The target is an antibiotic biosynthesis monooxygenase from Actinomycetes.

Target sequence: MFAVTRLRVPEDDVPAFTAAVDALLAALAARPGHRGGDVGRCVDDPALWALVTRWDGVGAYRRALSAAEVKIAGAPVWVHALDEPGVYDPI

Starting minibinder sequence: SEREELFERFMSEKRERFERVLASGSSEEVLQEMFEIADEFFRGPRREFSASMKAEFLRFWASMLSAYERKAAQ

Modelled complex:
Amino acid sequence: MFAVTRLRVPEDDVPAFTAAVDALLAALAARPGHRGGDVGRCVDDPALWALVTRWDGVGAYRRALSAAEVKIAGAPVWVHALDEPGVYDPI
Amino acid sequence: SEREELFERFMSEKRERFERVLASGSSEEVLQEMFEIADEFFRGPRREFSASMKAEFLRFWASMLSAYERKAAQ
Repeated sequence: MFAVTRLRVPEDDVPAFTAAVDALLAALAARPGHRGGDVGRCVDDPALWALVTRWDGVGAYRRALSAAEVKIAGAPVWVHALDEPGVYDPI
Repeated sequence: SEREELFERFMSEKRERFERVLASGSSEEVLQEMFEIADEFFRGPRREFSASMKAEFLRFWASMLSAYERKAAQ
């Protein structure tokens, strides 16, 4: 499965955001069932970003989100997140 | 504004809650309180808060994490 979190990040926040998302991706990569992750900036809207992670299953993703290290690293990332569904089953 | 008052009430309440758990709780209880405060911020109308309000919340988050780390190191 893969998870997509879109985020809106003001330009002034970008240095802190990129440091925070690097730490979050590292914390997620240490969790069981992690298969990969990436973060990107939208080409057509520079305030818009996407965090994409891949997992063995929804359970692995949800357990990773519950880990203390992930919650600690995640707060300064999730503050920017759009309120939308983000869990996808690949076809 | 109504959003500013909502944010100020949220921050005042959560700062008081955190100070109480920091004074009397274990490091694990402090960490759990940090997570509960963040969950309340993310589930609330955070999308209505200004960039400066979000920045203030992140400074509070950093201060809580520092306090937790000091308590956990003892």

All structures and effects on binding described here are computed, not measured.

The first round takes the starting design as the reference, the best design so far, and makes the binder edit F35H. The original phenylalanine, in helix 2, rests against A68, K71 and I72 on a target helix. The edit is predicted to diminish binding sharply, and no reliable bound arrangement emerges. Histidine keeps a ring but adds polar nitrogens, which probably suit this largely nonpolar patch poorly.

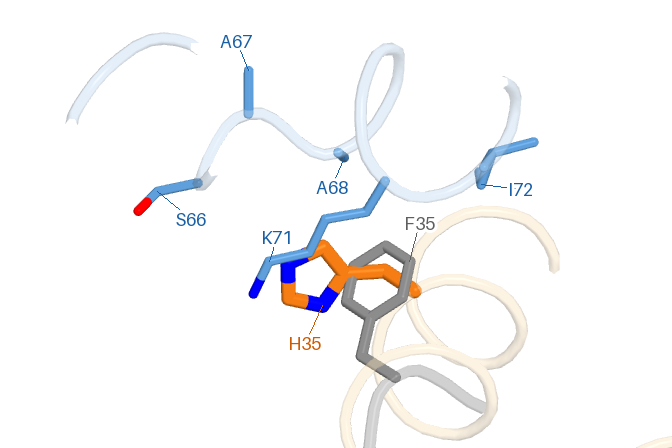
F35H near target A68, K71 and I72, with the old side chain in gray, the new one in orange and target residues in blue. The close-ups each come from a single predicted structure, whose polar contacts are dashed; the text follows the consensus of the predictions, so the two can differ.

Round 2 combines R46Y/R47L in helix 2. Both arginines hydrogen-bond to the backbone of A81 in a target loop, and R47 also lies against the target's D83 and forms a salt bridge with it. The modelled interface deteriorates severely, leaving the binder's placement uncertain. Losing these polar links is a plausible cause, although the paired edits cannot show which arginine matters more.

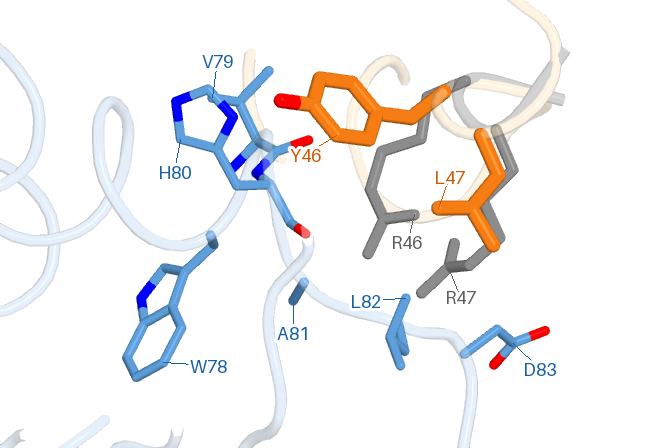
R46Y/R47L superimposed on the reference, beside target residues W78 to D83.

In round 3, A55G removes a methyl group from a helix 3 position that has no steady contact with the target. This is predicted to boost binding, and the variant becomes the reference. Glycine makes no steady contact either, but the binder's F57 replaces its K54 in packing against target V79. The benefit may come from a small adjustment in how the helix sits.

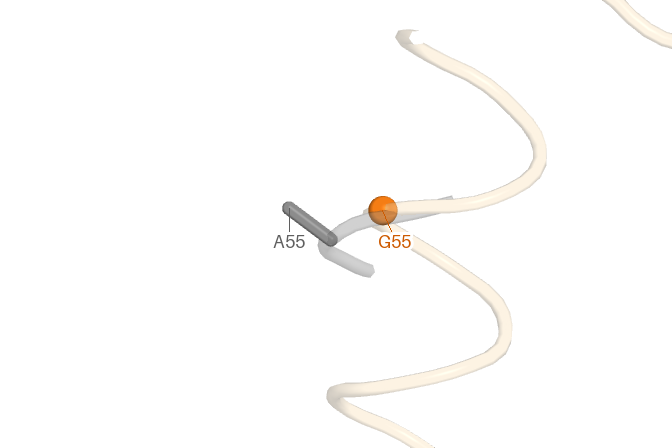
A55G, with no target residue close enough to be drawn.

Round 4 tests L65I, where the helix 3 leucine leans on target I72. The modelled interface deteriorates, so leucine stays. Isoleucine only grazes I72, and the binder also loses the contacts of L31 with target I72 and of F57 with target V79. The two side chains have the same volume, but isoleucine branches nearer the backbone and probably fits this spot less well.

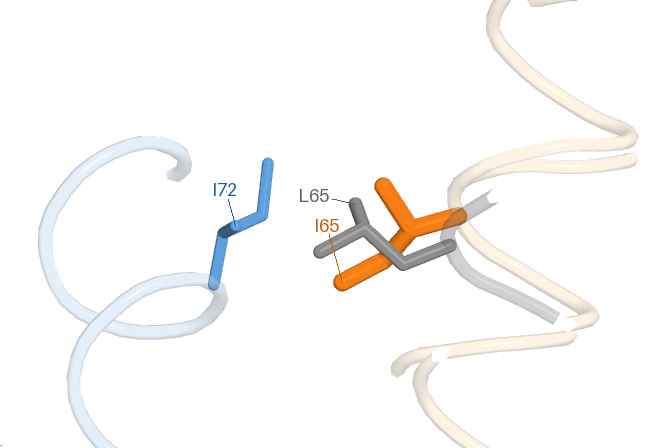
L65I beside target I72.

Round 5 makes the edit F35M, replacing the ring that spans target A68, K71 and I72. Binding is predicted to diminish, and the reference stands. Methionine keeps A68 and K71 but lets go of I72. The binder's D39 gains a salt bridge to target K71, while its F57 leaves target V79. A flexible chain may hold this patch less firmly than the ring, and the added ion pair does not appear to compensate.

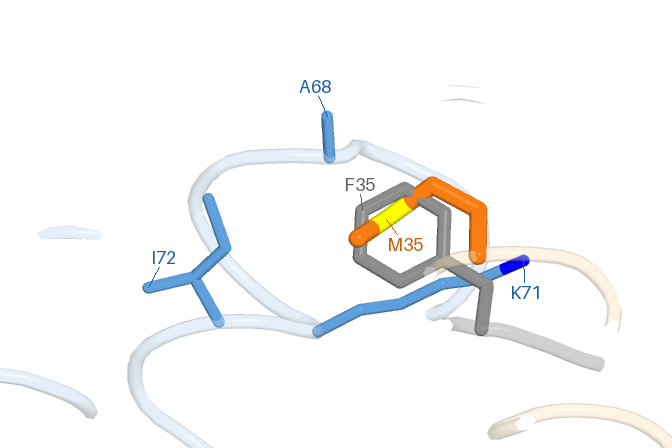
M35 in place of F35, with target A68, K71 and I72.

In round 6 the edit is R47F. In the current reference, this arginine both rests on target D83 and pairs with its charge. The modelled interface is essentially unchanged, and the edit is not carried forward. Phenylalanine still lies against D83 without a salt bridge, which suggests that the charge at binder position 47 is dispensable. That casts suspicion on R46Y in round 2, though leucine at 47 remains untested on its own.

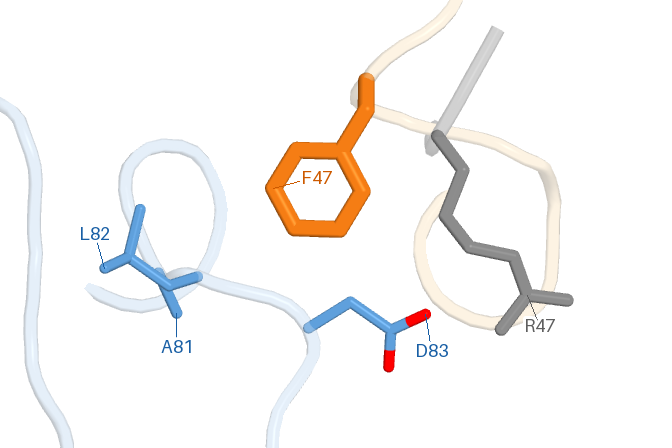
R47F next to target A81, L82 and D83.

Round 7 pairs V30A/F42L in helix 2. V30 has no steady target contact, whereas F42 sits against the target's A75, W78 and V79. The modelled interface improves, and both edits enter the reference. Leucine keeps W78 and V79 while giving up A75, and the new A30 makes no steady contact. A smaller hydrophobic side chain may settle more easily beside W78, but the gain cannot be assigned to either edit alone.

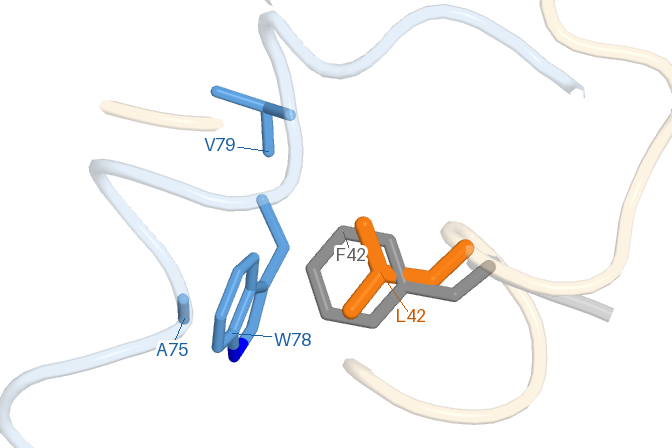
F42L with target A75, W78 and V79.

Round 8 introduces F41Y/R46L in helix 2, where F41 now touches target V79 and R46 hydrogen-bonds to the backbone of target A81. The pair is predicted to diminish binding greatly, and the model finds no dependable docking position. Tyrosine brings a hydroxyl toward a nonpolar valine, and leucine's side chain cannot donate a hydrogen bond. Either could be responsible.

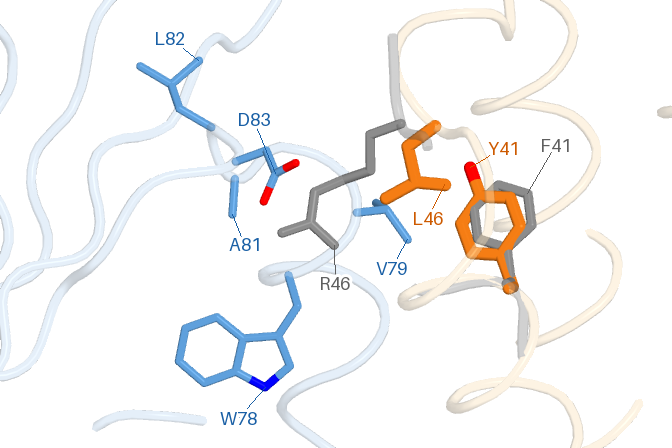
F41Y/R46L overlaid on the reference, near target W78, V79, A81, L82 and D83.

In round 9, F41H/K54A alters the ring that contacts target V79 and a helix 3 lysine that just brushes the same valine. The modelled interface deteriorates drastically, again without a trustworthy placement. Since the lysine's contact is marginal, a polar ring beside V79 is the more obvious suspect, but the two edits are not separated.

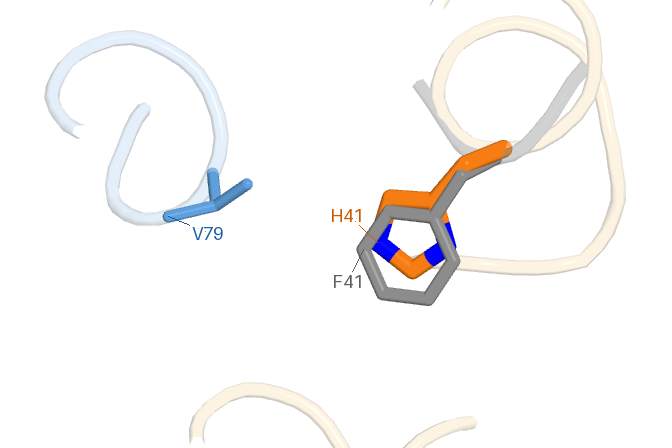
F41H overlaid on the reference, beside target V79.

Round 10 makes R46L alone, replacing the arginine that bonds to the backbone of target A81. A steep drop in binding is predicted, with no well-defined complex. This edit is therefore enough to account for round 8, which leaves the effect of F41Y unknown. Arginine's long reach and hydrogen-bond donors probably anchor the binder to the target loop in a way that leucine cannot.

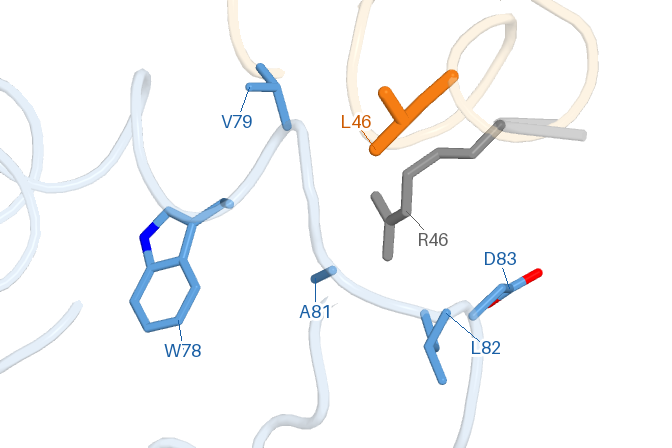
R46L superimposed on the reference, with target W78, V79, A81, L82 and D83.

Round 11 tries F35W, enlarging the ring that covers target A68, K71 and I72. The modelled interface deteriorates markedly, and the edit is dropped. Tryptophan retains only K71. Its double ring is probably too bulky to lie against the target helix as phenylalanine does, so a larger side chain ends up touching less.

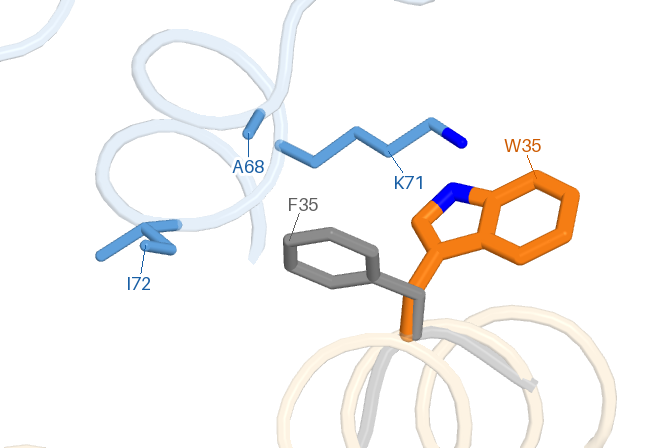
F35W alongside target A68, K71 and I72.

Round 12 joins F35L/Y68W. F35 contacts target A68, K71 and I72, while the binder's Y68, in helix 3, has no steady partner on the target. Together the edits are predicted to boost binding, and both are kept. Leucine touches target A68 and K71, the binder's W68 makes no steady contact, and its R47 gains packing against target D83.

Methionine at position 35 reached the same target residues as leucine yet fared worse than its own reference, so those contacts do not explain the difference. Leucine's compact, branched shape may help, or the tryptophan may act indirectly.

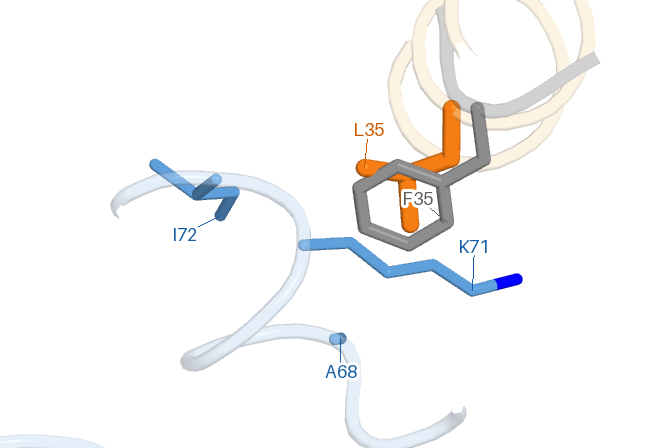
F35L facing target A68, K71 and I72.

In round 13 the edits are L42Y/L58M. L42 rests against target W78 and V79, and L58, in helix 3, against target P76 and V79. The modelled interface deteriorates substantially, and neither edit is retained. Tyrosine holds W78 but loses V79. Methionine keeps the leucine's partners and also reaches the target's A16, F17 and H80, so a broader footprint is no guarantee of a better prediction. Phenylalanine was accommodated at position 42, which makes tyrosine's hydroxyl a possible culprit, but methionine may share the blame.

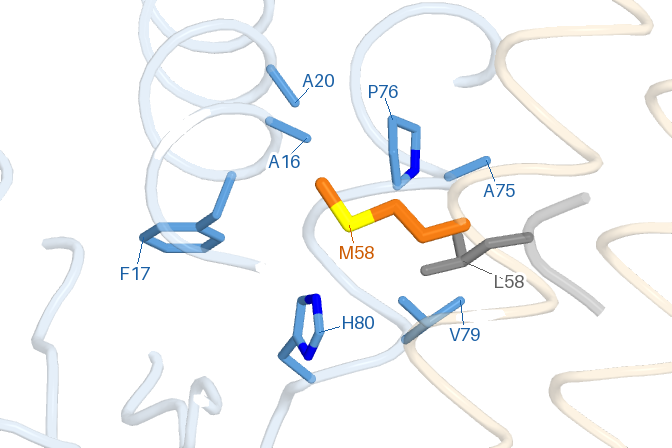
L58M among target A16, F17, A20, A75, P76, V79 and H80.

Round 14 changes only the leucine that meets target P76 and V79, with L58H. This is predicted to diminish binding heavily. Histidine touches target A16 and P76 but no longer V79, and the binder's R47 loses its packing against target D83. A flat, polar ring is probably a poor match for the hydrocarbon surface of proline and valine.

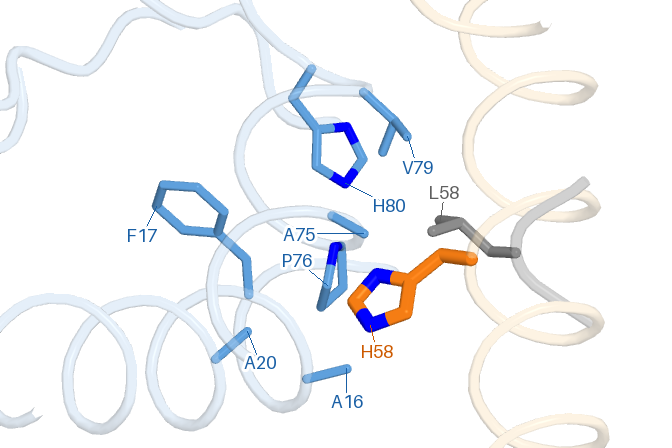
L58H with target A16, F17, A20, A75, P76, V79 and H80.

Round 15 makes A38G in helix 2, where the alanine has only a glancing contact with target A75. The modelled interface improves, giving a new reference. Glycine has no steady target contact. The binder's M34 takes over from L31 against target I72, and its F57 leaves target V79. Removing the methyl group may let helix 2 settle differently against the target, enough to outweigh glycine's usual cost to helix stability.

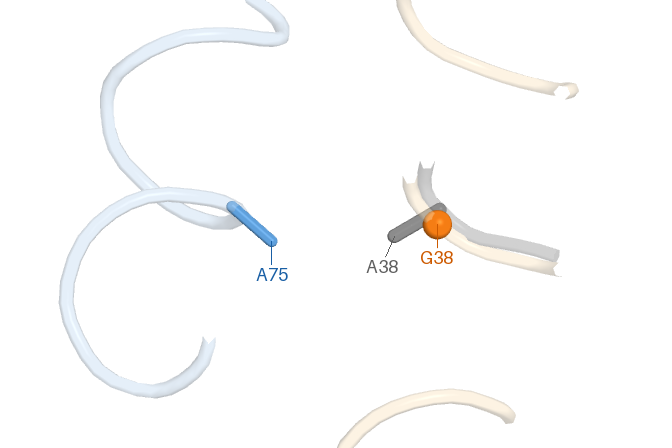
A38G opposite target A75.

Round 16 turns to the binder's helix 1 with E16A, at a glutamate that has no steady target contact. Predicted binding stays about level, and the reference is unchanged. Alanine makes no steady contact either, consistent with a position that contributes little to the interface.

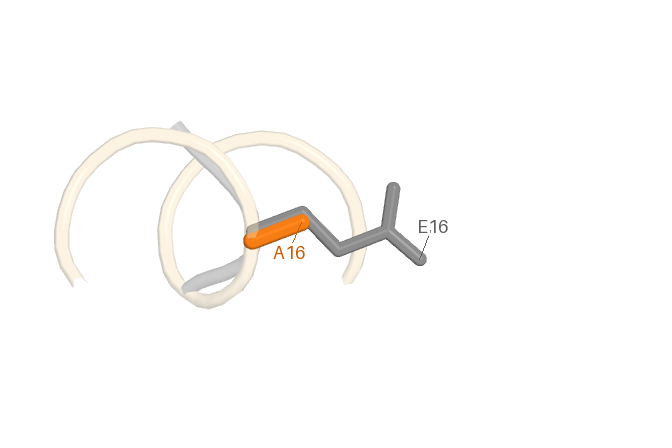
The binder edit E16A, with no target residue near enough to be shown.

In round 17, M34K replaces the helix 2 methionine that now lies against target I72. The edit is predicted to diminish binding strongly. Lysine scarcely reaches the isoleucine. Although similar in length to methionine, it ends in a charge that prefers water, which probably draws it away from this hydrophobic contact.

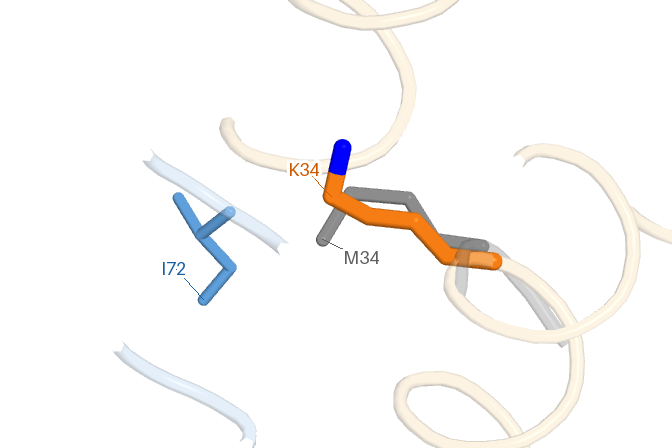
M34K next to target I72.

Round 18 tests L35N, at the leucine that contacts target A68 and K71. The modelled interface deteriorates by a wide margin. Asparagine keeps only K71, and the return of the binder's L31 to target I72 does not rescue the prediction. Asparagine is close to leucine in shape but polar, so this result, like that for histidine, points to a need for nonpolar character here.

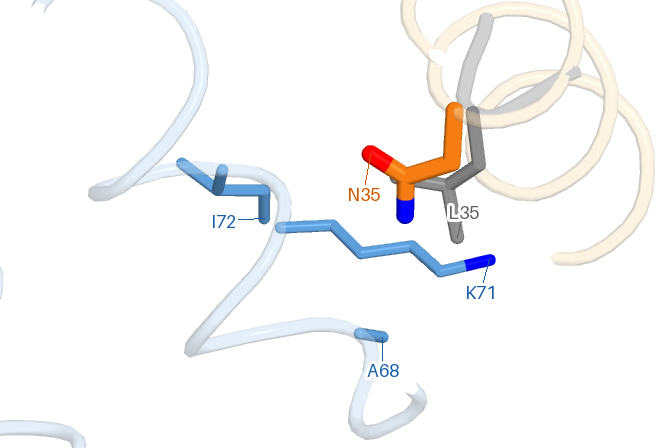
L35N near target A68, K71 and I72.

Round 19 combines S24T/W61F. S24, in helix 1, has no steady target contact. W61, in helix 3, lies against target I72 and A75 and hydrogen-bonds to the backbone of I72. A large loss of binding is predicted, and the binder has no reliable position on the target. Phenylalanine is smaller and lacks the indole NH that can donate this bond, making W61F the likelier cause, although it is not tested alone.

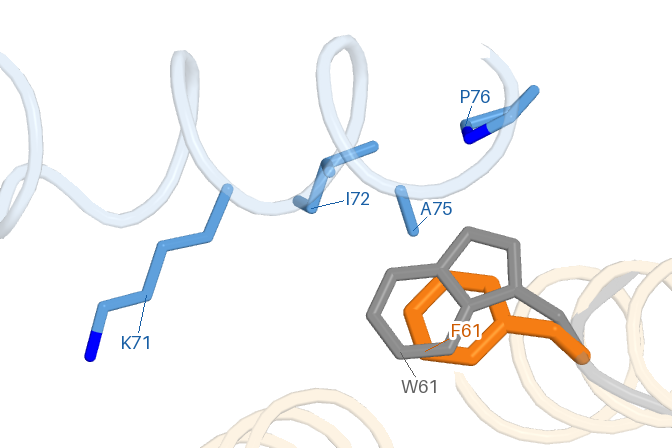
W61F laid over the reference, with target K71, I72, A75 and P76.

The best design overall is the reference from round 15, carrying V30A/F35L/A38G/F42L/A55G/Y68W. Its interface is modelled with confidence, and it is predicted to bind far better than the starting design.

Final sequence: SEREELFERFMSEKRERFERVLASGSSEEALQEMLEIGDEFLRGPRREFSASMKGEFLRFWASMLSAWERKAAQ

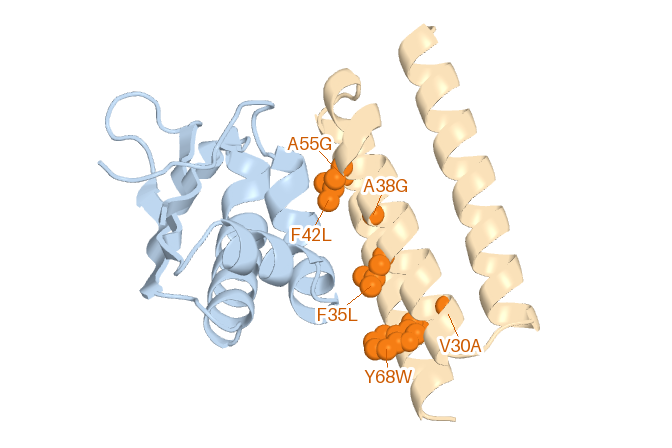
The final complex, with the target in pale blue, the binder in pale orange and the side chains that differ from the start as orange spheres.

On this target, the predictions favor a binder that covers the helical surface from A68 to V79 with well-fitted hydrophobic side chains. The binder's M34, W61 and L65 gather around target I72, and its L35 meets target A68 and K71. Binder F41, L42 and L58 surround target V79, with L42 extending to W78 and L58 to P76. Position 35 does best with a medium-sized nonpolar residue such as leucine or phenylalanine, and position 65 prefers leucine to isoleucine. Glycine is favored at binder positions 38 and 55, apparently through indirect effects on the fit.

Among the polar contacts, the predictions most clearly favor keeping R46, which bonds to the backbone of target A81, and probably W61, which bonds to that of target I72. Salt bridges from binder D39 to target K71 and from R47 to target D83 are also present, though the latter can be replaced by aromatic packing at little predicted cost. The changes to avoid are polar or charged side chains at binder positions 34, 35 and 58, excess bulk at 35, and loss of the hydrogen-bond donor at 46.